# Tuning a nanobody against a bacterial Bro-N domain

The starting design is a 126-residue nanobody, and the model cannot settle on where it sits against its target, a bacterial Bro-N domain-containing protein. All structures and binding effects here are computed, and would take experiments to confirm.

Target: MSNDIKLFEGNQIRSSWDNEKEEWYFSIVDIIGVLTDSKDSGAYWRKLKQRLKEEGSEVVTFCHVLKLKSPKDGKMYKTDVAS

Starting nanobody: QVQLVESGGGLVQAGGSLRLSCAASGRTLNNFLVGWFRQAPGKEREIVGAIIYSLAIPYYADSVRGRVTISRDYAQNTVYLQMNSLKPEDTAVYYCAALRLAGGVLSLGADSFDYWGQGTQVTVSS

The predicted pose of the binder on its target:
């Protein structure tokens, strides 16, 4: 099995559980960092987000901003998330 | 339940390009990871790449990185695999597969994908 990537187990994808909707939300920038070779996942997301808006995609309605704890310093930062 | 149908396979000369399509029906791919796999004769099925359908975030296997692009048409419920600079080693049956994203655990192994198309043959001649 040569391409077994576990995005959640032992990964660096920040997540948050929403009790009301009973859904997990995941940091989009962290997903980009795991899946792509981008050296700047924030820049990647900013370009992608603009392209999705121009496309008229419904995905914009699924994007939210949550405060998530940074693993680097333990501080809370506003983070774009998706479920 | 999702039905996947691949198309666009065929015979192409080495160095050429080919675009495969995976059209889905039965339900939208919005909550799916869609993968492209290939299987050459006598070999195990291997991932070529994948895309988180809703976000259009792609993953590419190292063996094809730089030569393929995975994209999707959100409104058409369709995923594409664009392959360039094709080599005879790329000869295989190419499969589209879908995995429902739930629970936050994600594996790119073939065993993790629930829905599969029937495959489309790609043959690269030298």
């Amino acid at each position: 099995m040569s391409n077994d990537i576990k995005l959640f187990e032992g990964n660096q994808i920040r997540s948050s559980w929403d009790n009301e909707k009973e859904e997990w939300y995941f940091s989009i920038v962290d997903i980009i960092g795991v899946l792509t070779d981008s050296k700047d996942s924030g820049a990647y997301w900013r370009k992608l987000k603009q392209r999705l808006k121009e496309e008229g995609s419904e995905v914009v309605t699924f994007c939210h901003v949550l405060k998530l704890k940074s693993p680097k310093d333990g501080k809370m930062y506003k983070t774009d998330v998706a479920s | 339940q999702v039905q996947l149908v691949e198309s666009g396979g065929g015979l192409v000369q080495a160095g050429g390009s080919l675009r495969l399509s995976c059209a889905a029906s039965g339900r939208t791919l919005n909550n799916f990871l869609v993968g492209w796999f290939r299987q050459a004769p006598g070999k195990e099925r291997e991932i070529v790449g994948a895309i988180i359908y809703s976000l259009a975030i792609p993953y590419y296997a190292d063996s094809v990185r730089g030569r393929v692009t995975i994209s999707r048409d959100y409104a058409q419920n369709t995923v594409y695999l664009q392959m360039n600079s094709l080599k005879p080693e790329d000869t295989a049956v190419y499969y589209c597969a879908a995995l429902r994203l739930a629970g936050g655990v994600l594996s790119l192994g073939a065993d993790s994908f629930d829905y599969w198309g029937q495959g489309t043959q790609v043959t690269v001649s030298s």

Numbering runs sequentially along each chain, not by an antibody scheme. Each round makes swaps in the parent, the best nanobody so far.

1. What does I57M + A110F do? These CDR2 and CDR3 positions have no established contacts. Computed binding goes down, and neither the flexible methionine nor the added aromatic ring yields a definite pose.

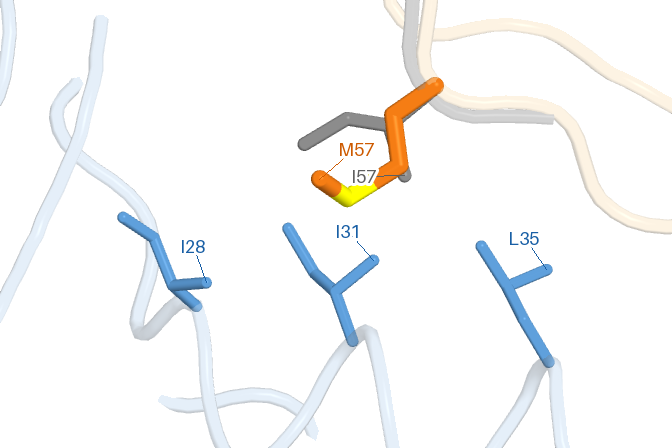
I57M near target I28, I31 and L35, with the old binder overlaid on the new pose (in close-ups, old side chains are gray, new ones orange and target residues blue). These views use one predicted model apiece and draw its polar contacts as dashes; the description keeps to bonds found in a majority of the models.

2. How about I57Y + G103L + G104D, again at positions with no known partners? The variant underperforms in silico and remains unplaced. Replacing both CDR3 glycines may restrict the loop, but no contacts are available to explain the result.

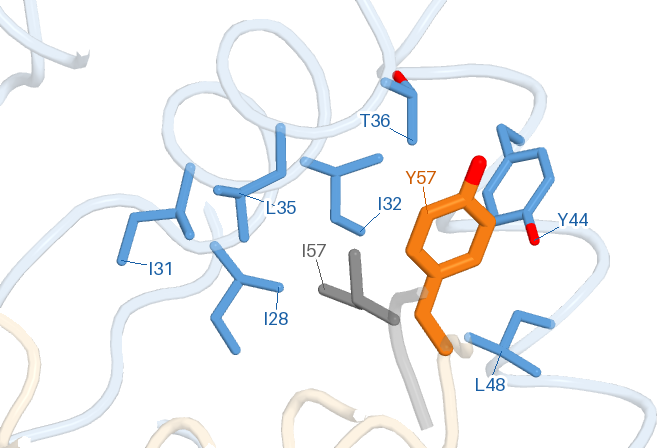
I57Y with target I31, I32, L35 and Y44.

3. What happens with V105M + L106Y, which enlarges two CDR3 side chains that have no assigned contacts? The nanobody is less likely to bind, by the model. Its position stays uncertain, as does the cause.

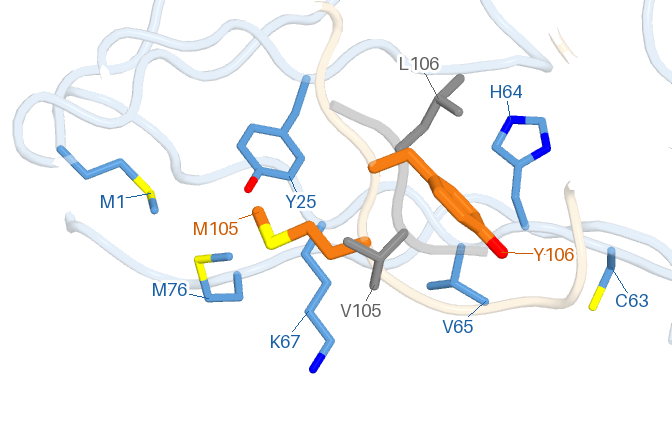
V105M + L106Y near target Y25, H64 and V65, with the old binder overlaid on the new pose.

4. Does P58V matter? It frees the CDR2 backbone from a proline with no established partner. Computed binding is essentially unchanged, and the pose is still unresolved, so the parent stays.

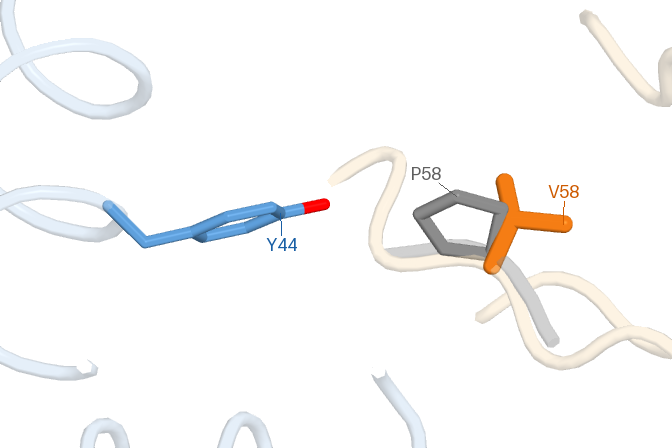
P58V beside target Y44.

5. What about I52K + S54R, putting positive charges at CDR2 positions with no known contacts? The pair is predicted to diminish binding. No reliable interface emerges to show why.

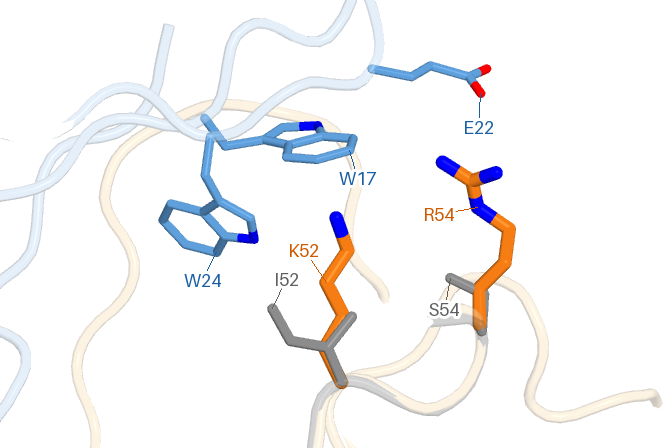
I52K + S54R near target W17, E22 and W24, with the old binder overlaid on the new pose.

6. What comes of L101M, at a CDR3 leucine that is likewise unplaced? Computed binding goes up sharply, and this becomes the parent. The nanobody now has a definite pose, with M101 resting against F26 on a target strand. Methionine is hydrophobic like leucine but unbranched, which may let it fit the ring better.

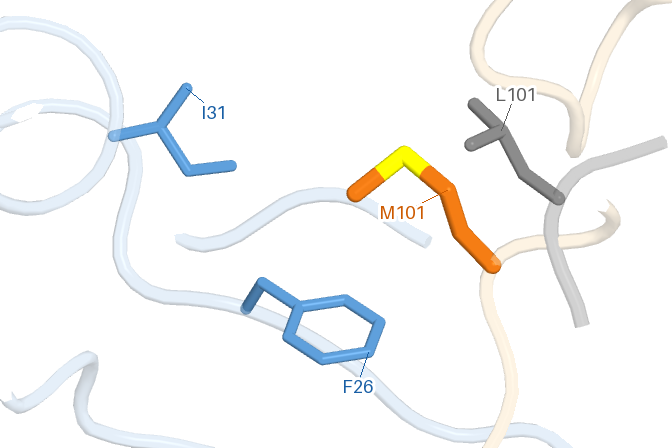
L101M with target F26 and I31.

7. How does I57Y + P58T + L108H fare? Binder I57 nestles among the target's helical I31, I32, L35 and L48, binder P58 grazes target L35, T36 and Y44, and binder L108 meets target E9. The variant underperforms badly in silico and loses its pose. A bulky tyrosine may crowd the helical patch, though any of the swaps could be responsible.

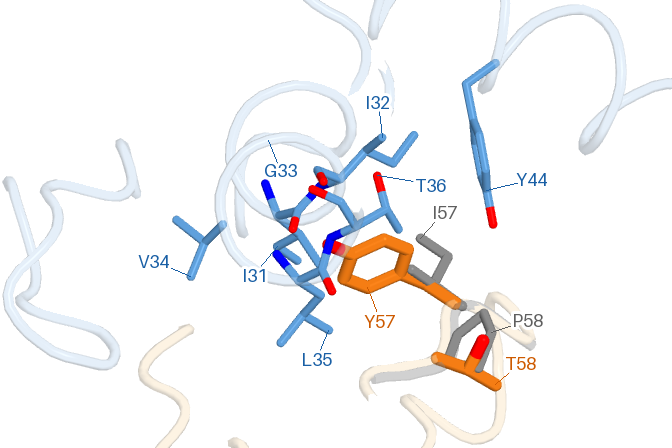
I57Y + P58T laid onto the earlier pose, with target I31, I32, L35 and Y44.

8. What does A102V + G103P bring to CDR3? Binder A102 only brushes target W24 and F26, and binder G103 skims target K6 and W24. The pair is predicted to boost binding and is carried forward. Binder P103 lies against target S15, W24 and F26, while V102 lightly meets target F8 and F26. Proline plausibly stiffens the loop and suits these aromatic rings, but the pose also shifts. Binder S54 and S107 gain hydrogen bonds to the target's S83 backbone and D4 respectively, binder V105 reaches target K6, and binder L55 leaves target V59.

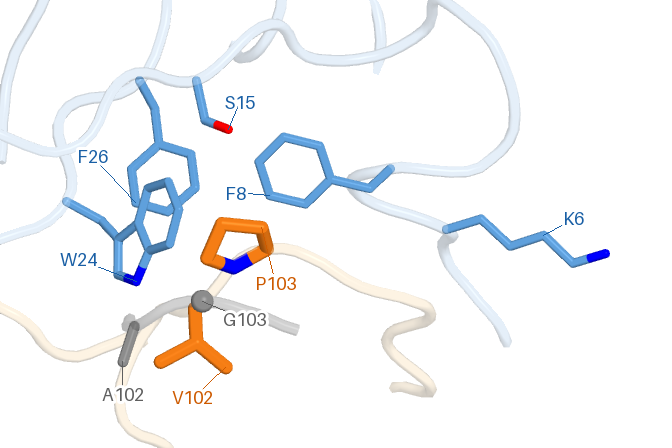
A102V + G103P with target F8, S15, W24 and F26.

9. What is the effect of I57T alone, where the isoleucine contacts target I31, I32, L35 and L48? The nanobody is far less likely to bind, by the model, and no dependable pose survives. Threonine keeps the branching but is smaller and polar, so the patch probably needs isoleucine's particular hydrophobic shape.

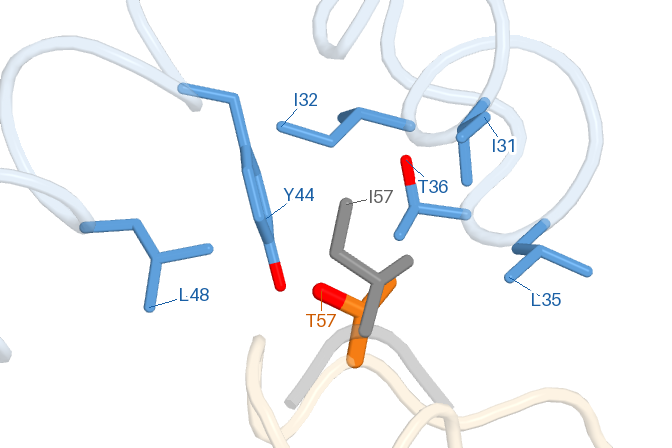
I57T with target I31, I32, L35 and L48.

10. And P58I + P103R + V105L? Binder P58 skirts target L35, T36 and Y44, binder P103 covers target S15, W24 and F26, and binder V105 leans on target K6. Computed binding goes down steeply, and the pose dissolves. Trading the compact P103 for a long, charged arginine is a plausible cause, though it is not tested alone.

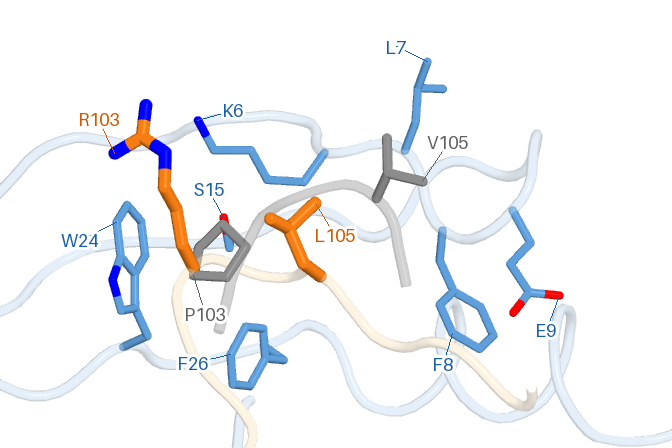
P103R + V105L with target K6, S15, W24 and F26.

11. Where does L55F + I57K lead? Binder L55 touches target I28, W45, F62 and A82, next to the hydrophobic patch holding binder I57. This pair is predicted to diminish binding greatly, leaving no settled pose. Burying a lysine's charge among aliphatic residues would be costly, and the phenylalanine may contribute too.

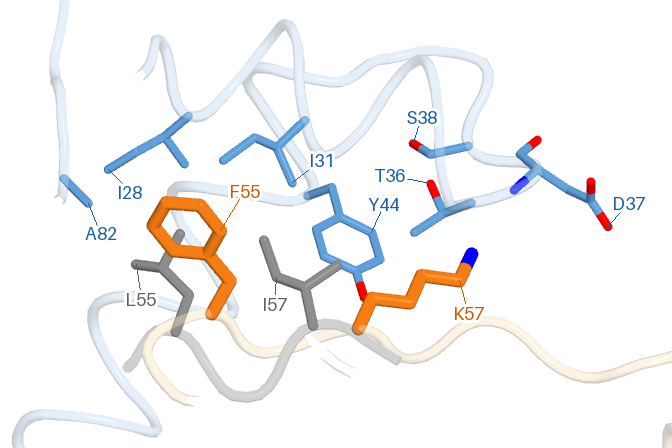
L55F + I57K laid onto the earlier pose, with target I28, I31, Y44 and A82.

12. What follows from F32Y + I52L + V102R? Binder F32 in CDR1 makes no lasting contact, binder I52 sits against target I31 and L35, and binder V102 brushes target F8 and F26. The variant outperforms in silico and becomes the parent. Y32 stays off the target, L52 keeps only target I31, and R102 touches the same rings as lightly as before. Binder S54 loses its hydrogen bond, and binder V105 and S107 stop resting on target K6 and D4. These contacts do not explain the gain.

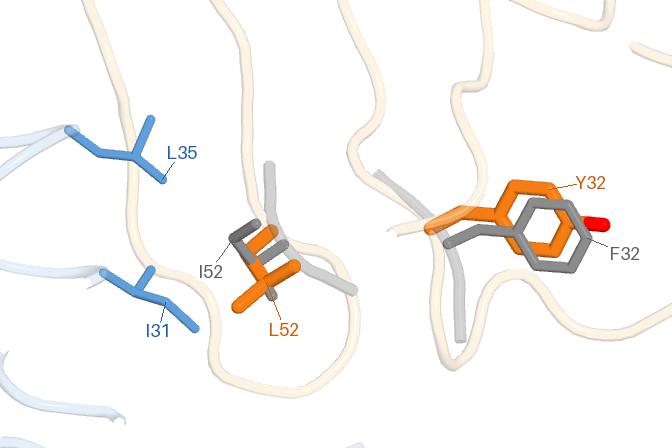
I52L + F32Y with target I31 and L35.

13. What does L55F do by itself, now that the leucine rests on target I28 and W45? Computed binding goes down. The ring keeps those partners and adds target V59, C63 and A82, but binder I57 slips off target I31, and framework R72 loses its salt bridge to target E55. The extra bulk seems to nudge its neighbors out of place.

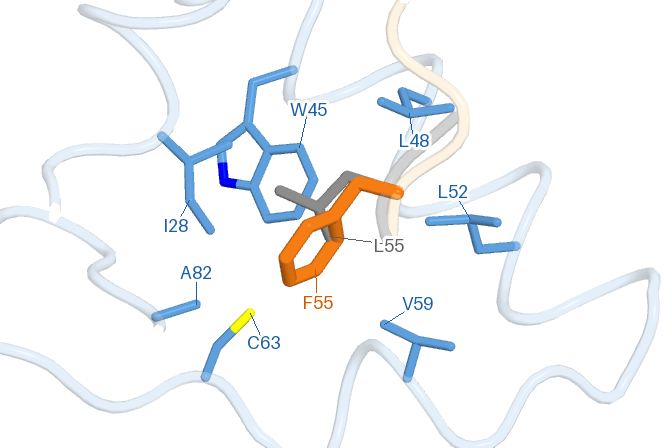
L55F with target I28, W45, V59, C63 and A82.

14. How does CDR3 respond to L99P + V105P? Binder L99 has no persistent contact, and binder V105 just grazes target F8. The variant is much less likely to bind, by the model, and cannot be placed reliably. Proline restricts the backbone and removes its hydrogen-bond donor, so either swap could distort the loop.

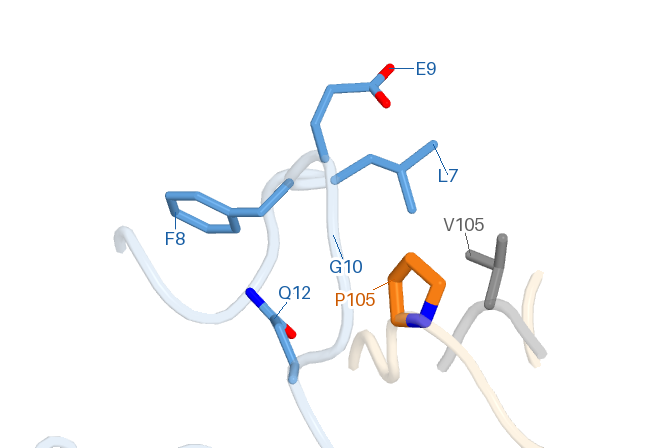
V105P with target L7, F8 and E9.

15. What about L99T + R102V? Binder L99 has no regular target partner, and binder R102 skims target F8 and F26. The swaps are predicted to boost binding, and both are kept. T99 stays clear of the target, while the restored V102 brushes target F8, W24 and F26. Binder M101, L106 and S107 gain contacts with target L7, F8 and K6 respectively. CDR3 apparently seats better, though neither swap can claim the credit alone.

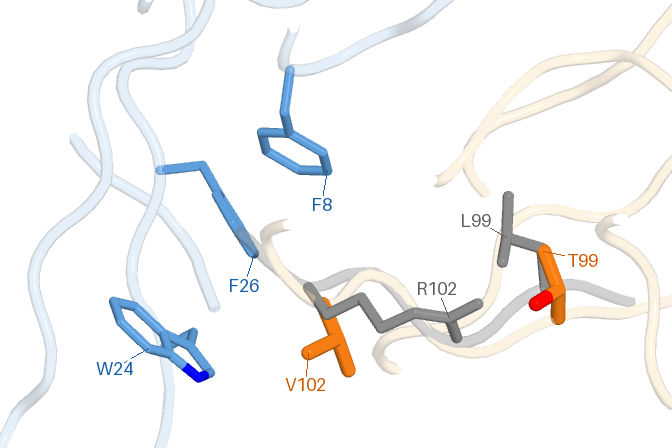
L99T + R102V with target F8, W24 and F26.

16. What does G104Y + L108E change? Binder G104 lightly meets target F8, while binder L108 lies against target I5 and L7 and forms a backbone hydrogen bond with I5. Computed binding goes down heavily. Neither new residue holds a contact, and binder I57, M101 and P103 lose target I31, L7 and F8 respectively. Glutamate probably suits leucine's hydrophobic site poorly, and losing glycine may also reshape the loop.

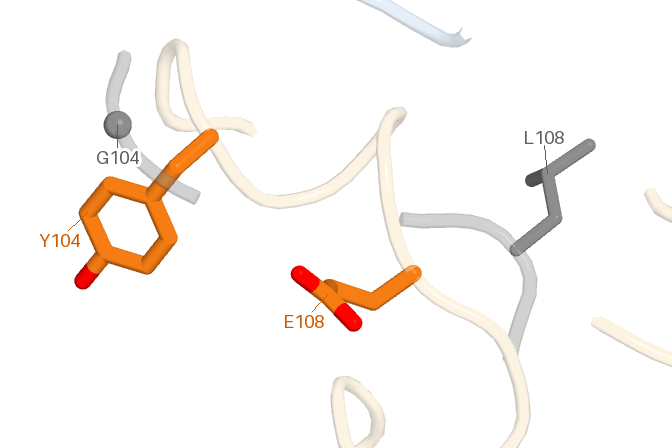
G104Y + L108E, with the old binder overlaid on the new pose and no target residue close enough to draw.

The best design comes from round 15 and carries F32Y + I52L + L99T + L101M + A102V + G103P. It has a confident predicted interface and far outperforms the start in silico.

Final nanobody: QVQLVESGGGLVQAGGSLRLSCAASGRTLNNYLVGWFRQAPGKEREIVGAILYSLAIPYYADSVRGRVTISRDYAQNTVYLQMNSLKPEDTAVYYCAATRMVPGVLSLGADSFDYWGQGTQVTVSS

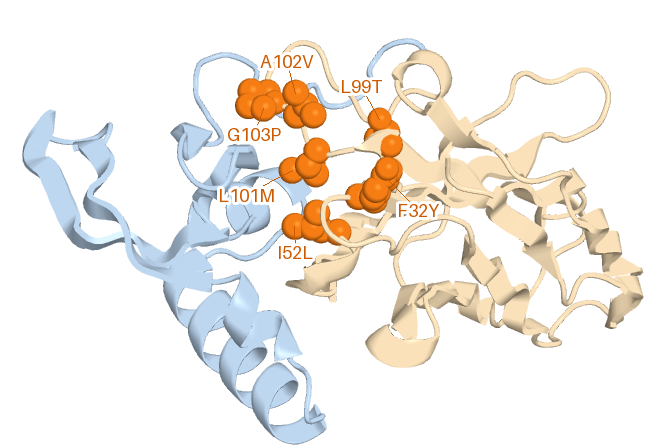
The final complex, with the target pale blue, the binder pale orange and side chains that differ from the start as orange spheres.

On the target's helices, the predictions favor medium-sized aliphatic side chains from CDR2. Binder I57 fills the patch of target I31, I32, L35 and L48, binder L52 joins it at I31, and binder L55 covers target I28, W45 and V59. Around them, binder Y59 meets target I5 and L35, and binder N30 and Y74 meet target F62. Framework R65 and R72 form salt bridges with target D37 and E55.

In CDR3, the model prefers flexible, hydrophobic M101 against target L7 and F26, and compact P103 against target F8, W24 and F26. Binder L106 and L108 make backbone hydrogen bonds with target L7 and I5, adding hydrophobic contact along the same stretch.

The predictions argue most directly against a small polar residue at binder position 57 and an aromatic ring at 55, even though that ring touches more of the target. Combined swaps also advise caution with charge at binder 57, 103 or 108, bulk at 57 or 104, and proline at 99 or 105.